Nanobody substitutions at the surface of an acyl carrier protein

The target is an acyl carrier protein from Pseudomonadota: MKLALTDRQKQIVSNLRVKDAGKNTSTFDSLDAGEMTFAEIDEICGLINAEFMMEGVLPTFEPNEYGLELERLLDLINRPRLRT

The starting binder is a nanobody (VHH): AVQLQASGGGFVQPGGSLRLSCAASGFTILLLSIGWFRQAPGKEREFVSAIQPRGGKTYYADSVKGRFTISRDNSKNTVYLQMNSLRAEDTATYYCARSWNYNIDIPEWESVVDVWGQGTQVTVSS

Co-folded model of the target and the binder:
């Protein structure tokens, strides 16, 4: 399945790439190309989890609006590892 | 480091109760499914219970339904398994586990676990 991101999701990915500071350049390049290995999916999901923990939750531990966007992005990127 | 730490096991008489804890570090449990498996000596590991990320839908093996309750405390990044009405057949090492796959109600869920905690021993003996 080829990955198709919205403009907003591309902005979120760009933010993650900047925060990653070059550590996972090839993984982000694979993400931009729309096809990732399971190992690359795992790396991106971990980065989304970290971003969610840092920026995506209210003091009540409910997601804020950015957190909901991160959750939707996670679901989309992680879909090849899921069974429906 | 990504870790799950299971604790709360012990010796208990039949009919007794225990509460297991699965504390996560290095990641938030808010975006993952967390579950419990158990393994008795000489037997295959079996699913016990799991909880979906946010929304909190819970799943139980038929053998524990009505006796065990899974829950989470997001402020402590911890999942609990409350075990009531314990029986000798509940004796096992209990493992907590995480998965990115929130479709818990499939027989292959164990194969999509990506992090396992170390076990905690539960012994139910008269």

Numbering runs sequentially along each chain, without an antibody scheme. The site on the target is mostly helical, with hydrophobic residues (F52, M53, L74, L82), acidic ones (D42, E71, D75) and a loop carrying V57, F61 and P63.

At the start, the binder's CDR1 loop lays L30 and L31 against target F52, while R54 in CDR2 forms a salt bridge with target E71. CDR3 residues 100 to 103 meet the target's helices, and framework residues N74 and S75 rest against target F61.

All structures and binding changes here are computed predictions, unconfirmed by measurement. Each candidate is compared with the template, the best design so far.

1. Imagine a candidate that differs from the start only by N101L and Y102R in CDR3. How does its affinity compare? It is predicted to be higher, and this becomes the template. L101 keeps the asparagine's contact with target L82 and adds N78. Where Y102 hydrogen-bonds to target D75, R102 forms a salt bridge, and it trades contact with L82 for E71 and L74. A positive charge plausibly suits this acidic patch, though the comparison cannot separate the two substitutions.

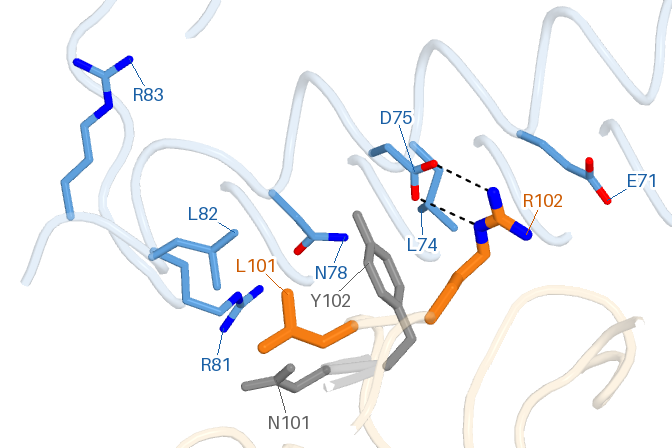
N101L and Y102R, with old side chains in gray, new ones in orange, and target E71, L74, D75, N78 and L82 in blue. Here and below, any dashes link polar atoms that lie close in one sampled model; the text counts only contacts that most of the models share.

2. Is R102V tolerated without loss of affinity? No, predicted affinity falls sharply, so the template keeps R102. The short, uncharged valine hardly reaches target E71, L74 or D75, and the salt bridge disappears. Binder L31 also loses target I48 and N49. This CDR3 position appears to need arginine's reach, its charge, or both.

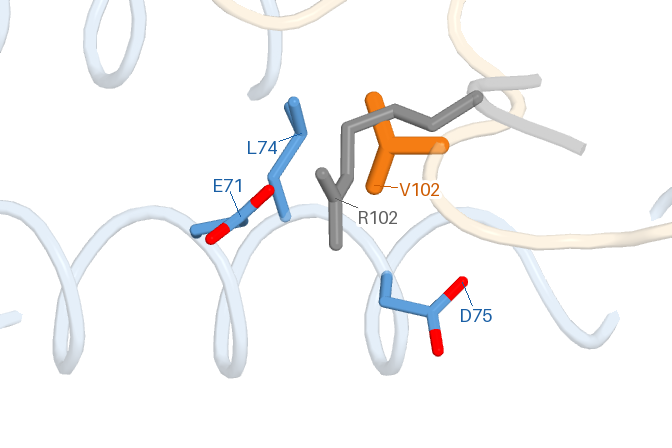
R102V beside target E71, L74 and D75.

3. How would you characterise the effect of L30W, in CDR1? Unfavourable: predicted binding suffers, and L30 stays. Tryptophan retains the leucine's contacts with target F52 and F61 and adds V57. However, binder N74 and S75 lose target F61, and binder L31 loses target I48. The large ring may gain its extra contact at its neighbours' expense.

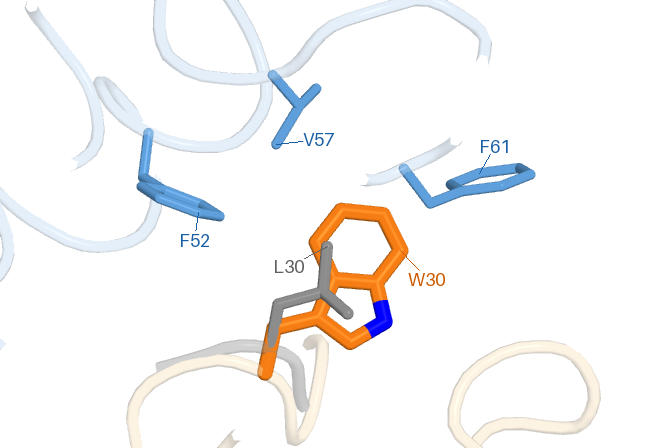
L30W with target F52, V57 and F61.

4. What do W100Y and R102V, both in CDR3, do to recognition of the target? Predicted recognition suffers greatly, and neither is kept. In the template, W100 lies against target D42, C45, G46, N49 and L74 and makes a backbone hydrogen bond to N78, while R102 pairs with target D75. The candidate cannot be placed reliably, so its contacts are unknown. Since R102V is already costly alone, the tyrosine's share is unclear.

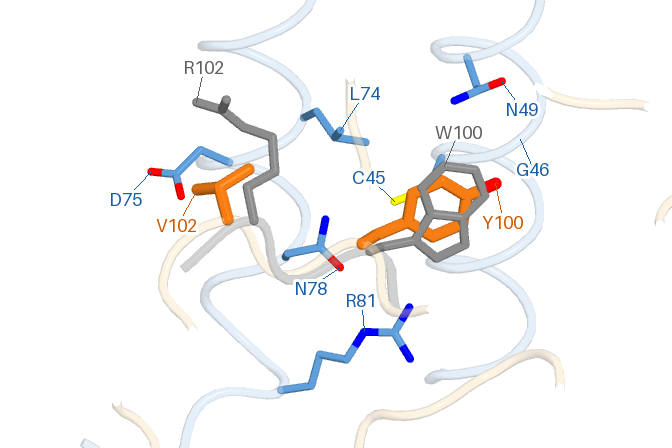
W100Y and R102V with target C45, N49, L74, D75 and N78.

5. Suppose the template takes L31K in CDR1 and R54F in CDR2. Where does its affinity stand? Far lower, by prediction, so both are set aside. Binder L31 ordinarily nestles among target I48, N49, F52, E71 and L74, and binder R54 touches target P63 while pairing with E71. No dependable bound structure emerges for the candidate. A charge in a largely hydrophobic spot and the removal of a salt bridge could each contribute.

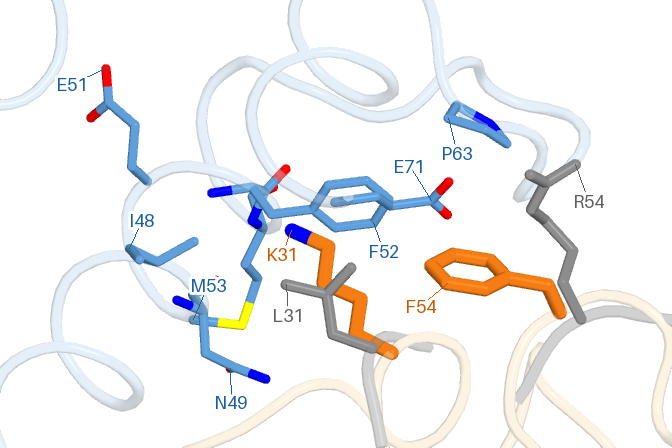
L31K and R54F laid onto the template's pose, near target I48, N49, F52, P63 and E71.

6. Can the binder accept R54Y and R102Y without losing affinity? No, a large loss is predicted, and the template stands. These substitutions remove the CDR2 and CDR3 charges that pair with target E71 and D75. Tyrosine can donate a hydrogen bond but cannot form those salt bridges. That is a likely explanation, although the candidate's placement is too uncertain to check it.

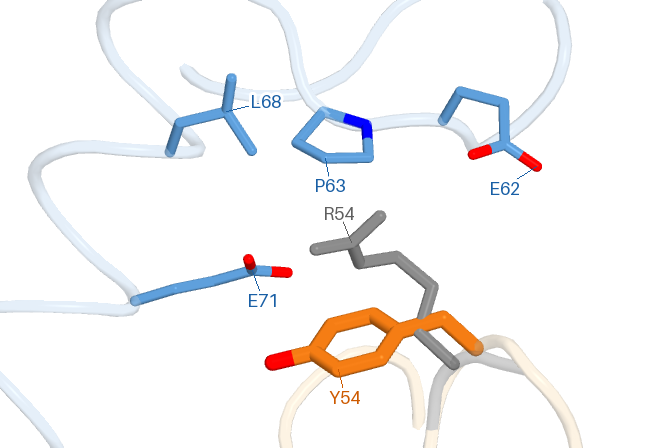
R54Y laid onto the template's pose, near target E62, P63, L68 and E71.

7. What is the effect of L101G, in CDR3? Neutral: predicted binding is about the same, and the template retains L101. Glycine gives up the leucine's packing against target N78 and L82 and only grazes L74 and D75. Binder N103 picks up target L82, while binder L31 loses target I48 and N49. The leucine side chain thus seems dispensable, which suggests that R102 supplies most of the first candidate's gain.

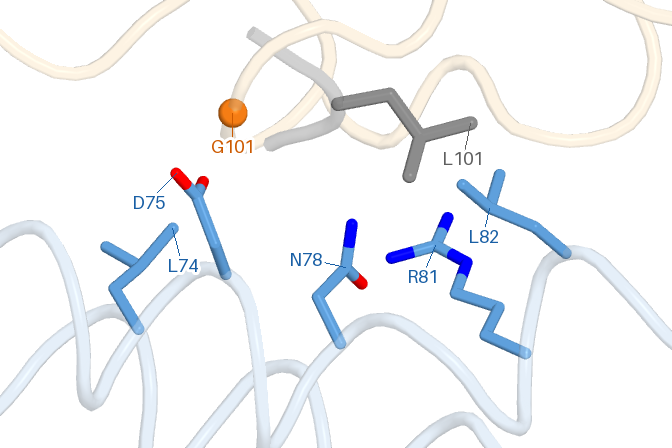
L101G with target L74, D75, N78, R81 and L82.

8. How well does a candidate with L30Y in CDR1 and L101F in CDR3 recognise the target? Less well, according to the prediction, so neither carries forward. Y30 keeps target F52 but exchanges F61 for P63, and F101 keeps target L82 but exchanges N78 for R81. Binder R54 loses target P63, and binder N74 loses target F61. As with L30W, a ring at position 30 may unsettle its neighbours, though F101 could share responsibility.

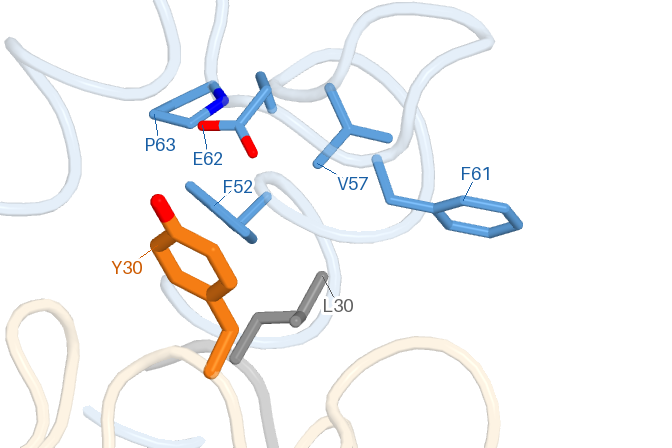
L30Y with target F52, V57, F61, E62 and P63.

9. Picture the template with L31F in CDR1 and D114E in CDR3. How does its affinity compare? It is computed to be lower, and both are dropped. The binder shifts: F31 keeps target F52 but leaves I48, N49, E71 and L74 for M53, V57 and F61. E114 only brushes target D42 and R81, whereas D114 sits close to the like charge of D42. CDR3 gains hydrogen bonds to target D42 and D75, but binder T28 loses target N49 and M53, and binder L30 loses target F52. The disturbance to CDR1 may outweigh the gains, though neither substitution is tested alone.

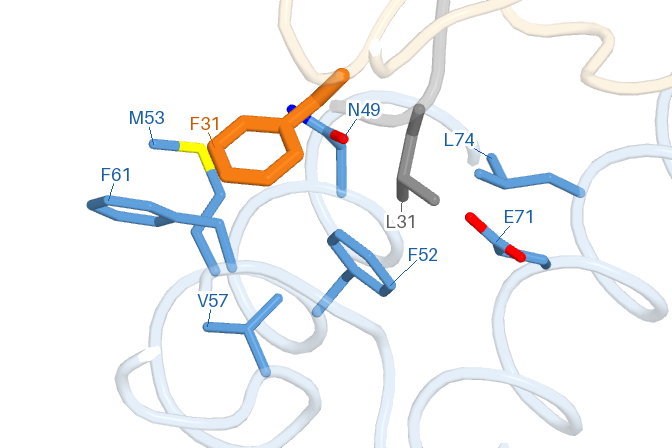
L31F with target N49, F52, M53, V57, F61, E71 and L74.

10. Is V112T, in CDR3, tolerated? Yes, and predicted affinity even improves, making this the new template. Both valine and threonine lie against target R81. Threonine has a similar shape with a hydroxyl in place of a methyl, which might suit a charged neighbour, but the contacts themselves do not explain the gain.

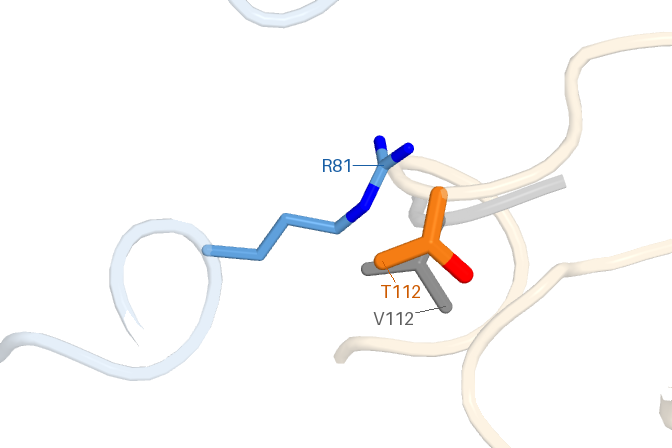
V112T beside target R81.

11. How would you describe the effect of L101Q with R102Y, in CDR3? Unfavourable: modelled binding weakens, and the template is unchanged. Q101 touches target L82 and R83, where leucine touches N78, R81 and L82. Y102 rests on target L82, giving up L74 and the salt bridge to D75. Among other changes, binder T112 loses target R81 and binder L30 loses target F61. Given that position 101 tolerates glycine, the missing arginine is the likelier cause.

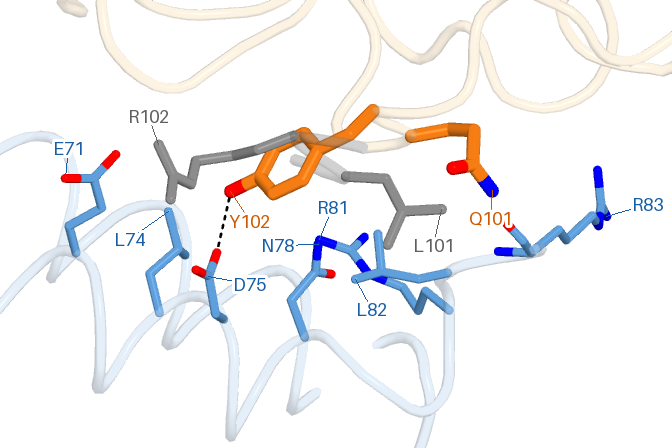
L101Q and R102Y with target L74, D75, N78, R81, L82 and R83.

12. What does R54F alone, in CDR2, do to recognition? Predicted recognition suffers badly, so R54 stays. Phenylalanine still touches target P63 and E71 and adds F52, but it cannot form the salt bridge to E71. Binder L101 also loses target R81. Extra hydrophobic contact appears to be a poor exchange for this charge pair.

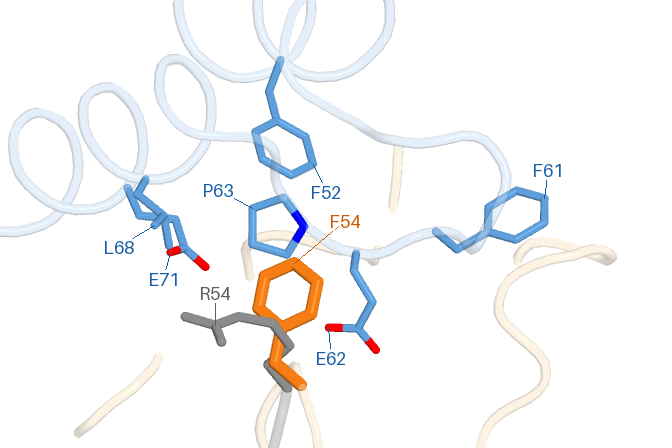
R54F with target F52, F61, P63, L68 and E71.

13. Imagine changing only CDR1, by L32Y. How does affinity compare with the template's? It is predicted to be higher, and Y32 joins the template. Leucine only skims target N49, and tyrosine makes similarly faint contact with C45, N49 and L74. The clearer change is at binder W100, which leaves target D42, C45 and G46 and settles against N78, R81 and L82. The benefit may therefore be indirect, arising from how the tryptophan sits.

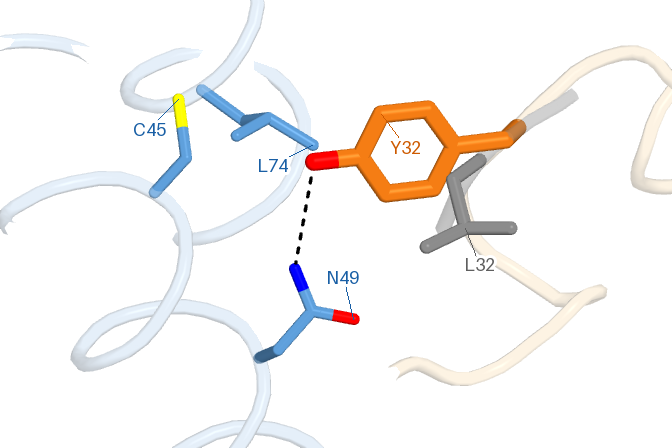
L32Y with target C45, N49 and L74.

14. Does the template tolerate L31V, in CDR1? No, predicted affinity drops steeply, and L31 is kept. Valine still meets target N49, F52 and L74 but no longer reaches E71. Shorter and branched nearer the backbone, it may fill the space less snugly, although the modest contact change hardly explains so large an effect.

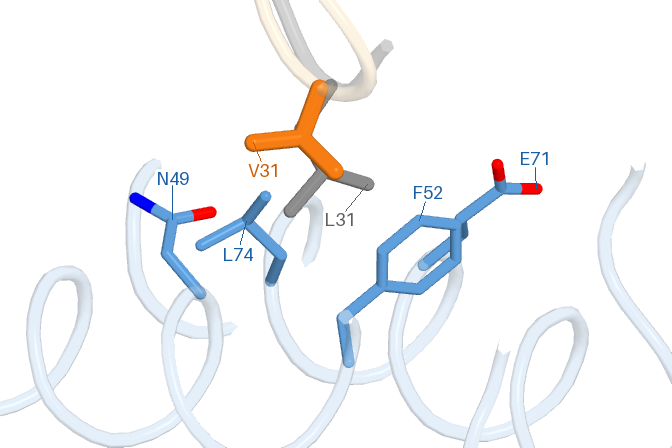
L31V with target N49, F52, E71 and L74.

15. What effect does L31Y have at the same position? A strongly unfavourable one on predicted binding, so the template stands. With no trustworthy arrangement for the candidate, we cannot see what replaces the leucine's contacts with target N49, F52, E71 and L74. A rigid ring with a polar tip may fit poorly in that space.

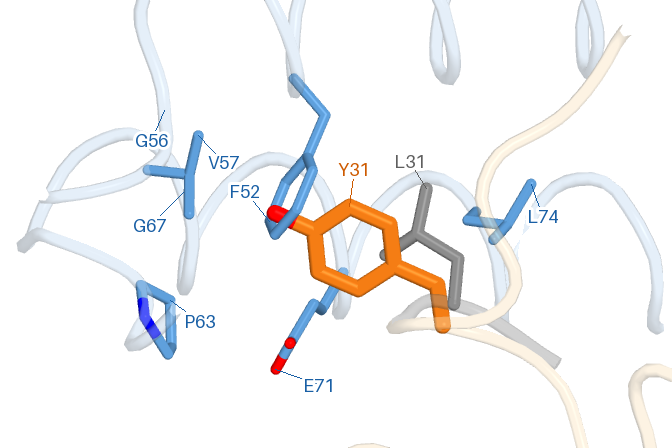
L31Y laid onto the template's pose, near target F52, V57, P63, E71 and L74.

16. How do F27Q and L31S, both in CDR1, affect recognition? It is predicted to suffer severely, and neither is adopted. In the template, F27 has only glancing contact with target N49, whereas L31 sits against target N49, F52, E71 and L74. The candidate's bound position is unresolved. Small, polar serine probably cannot replace the leucine's packing, though losing F27 might also alter the loop's shape.

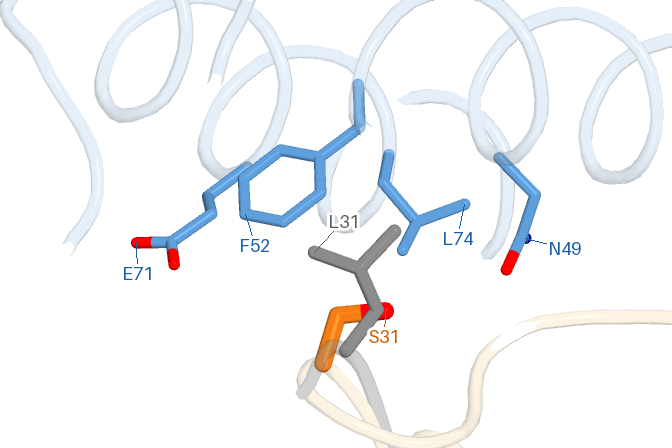
L31S laid onto the template's pose, near target N49, F52, E71 and L74.

The best design overall is candidate 13, carrying L32Y, N101L, Y102R and V112T. It is predicted to bind far better than the start, with moderate confidence in its modelled interface.

Its sequence is: AVQLQASGGGFVQPGGSLRLSCAASGFTILLYSIGWFRQAPGKEREFVSAIQPRGGKTYYADSVKGRFTISRDNSKNTVYLQMNSLRAEDTATYYCARSWLRNIDIPEWESTVDVWGQGTQVTVSS

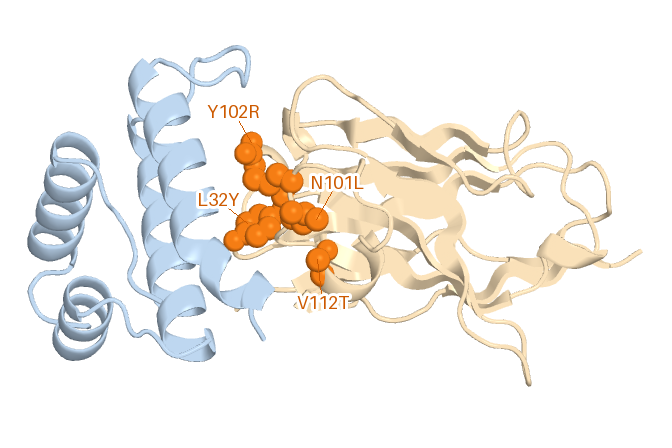
The whole final complex, with the target pale blue, the binder pale orange and the side chains that differ from the start as orange spheres.

For this target, the predictions favour a binder that combines positive charge with closely fitted hydrophobic packing. They favour arginine at binder positions 54 and 102: in the final model, R54 pairs with target E71, and R102 with target E71 and D75. They also favour leucine at binder positions 30 and 31, around target F52. Supporting contacts run from binder T28 to target N49 and M53, from binder N74 and S75 to target F61, and from binder W100 to target N78, R81 and L82, though none of these binder residues is varied alone.

Binder Y32 and T112 are preferred for less certain reasons, and position 101 can do without its side chain. The changes to avoid, on these predictions, are uncharged replacements for either arginine, bulky rings at position 30, and departures from leucine at position 31, where both smaller and larger side chains fare poorly.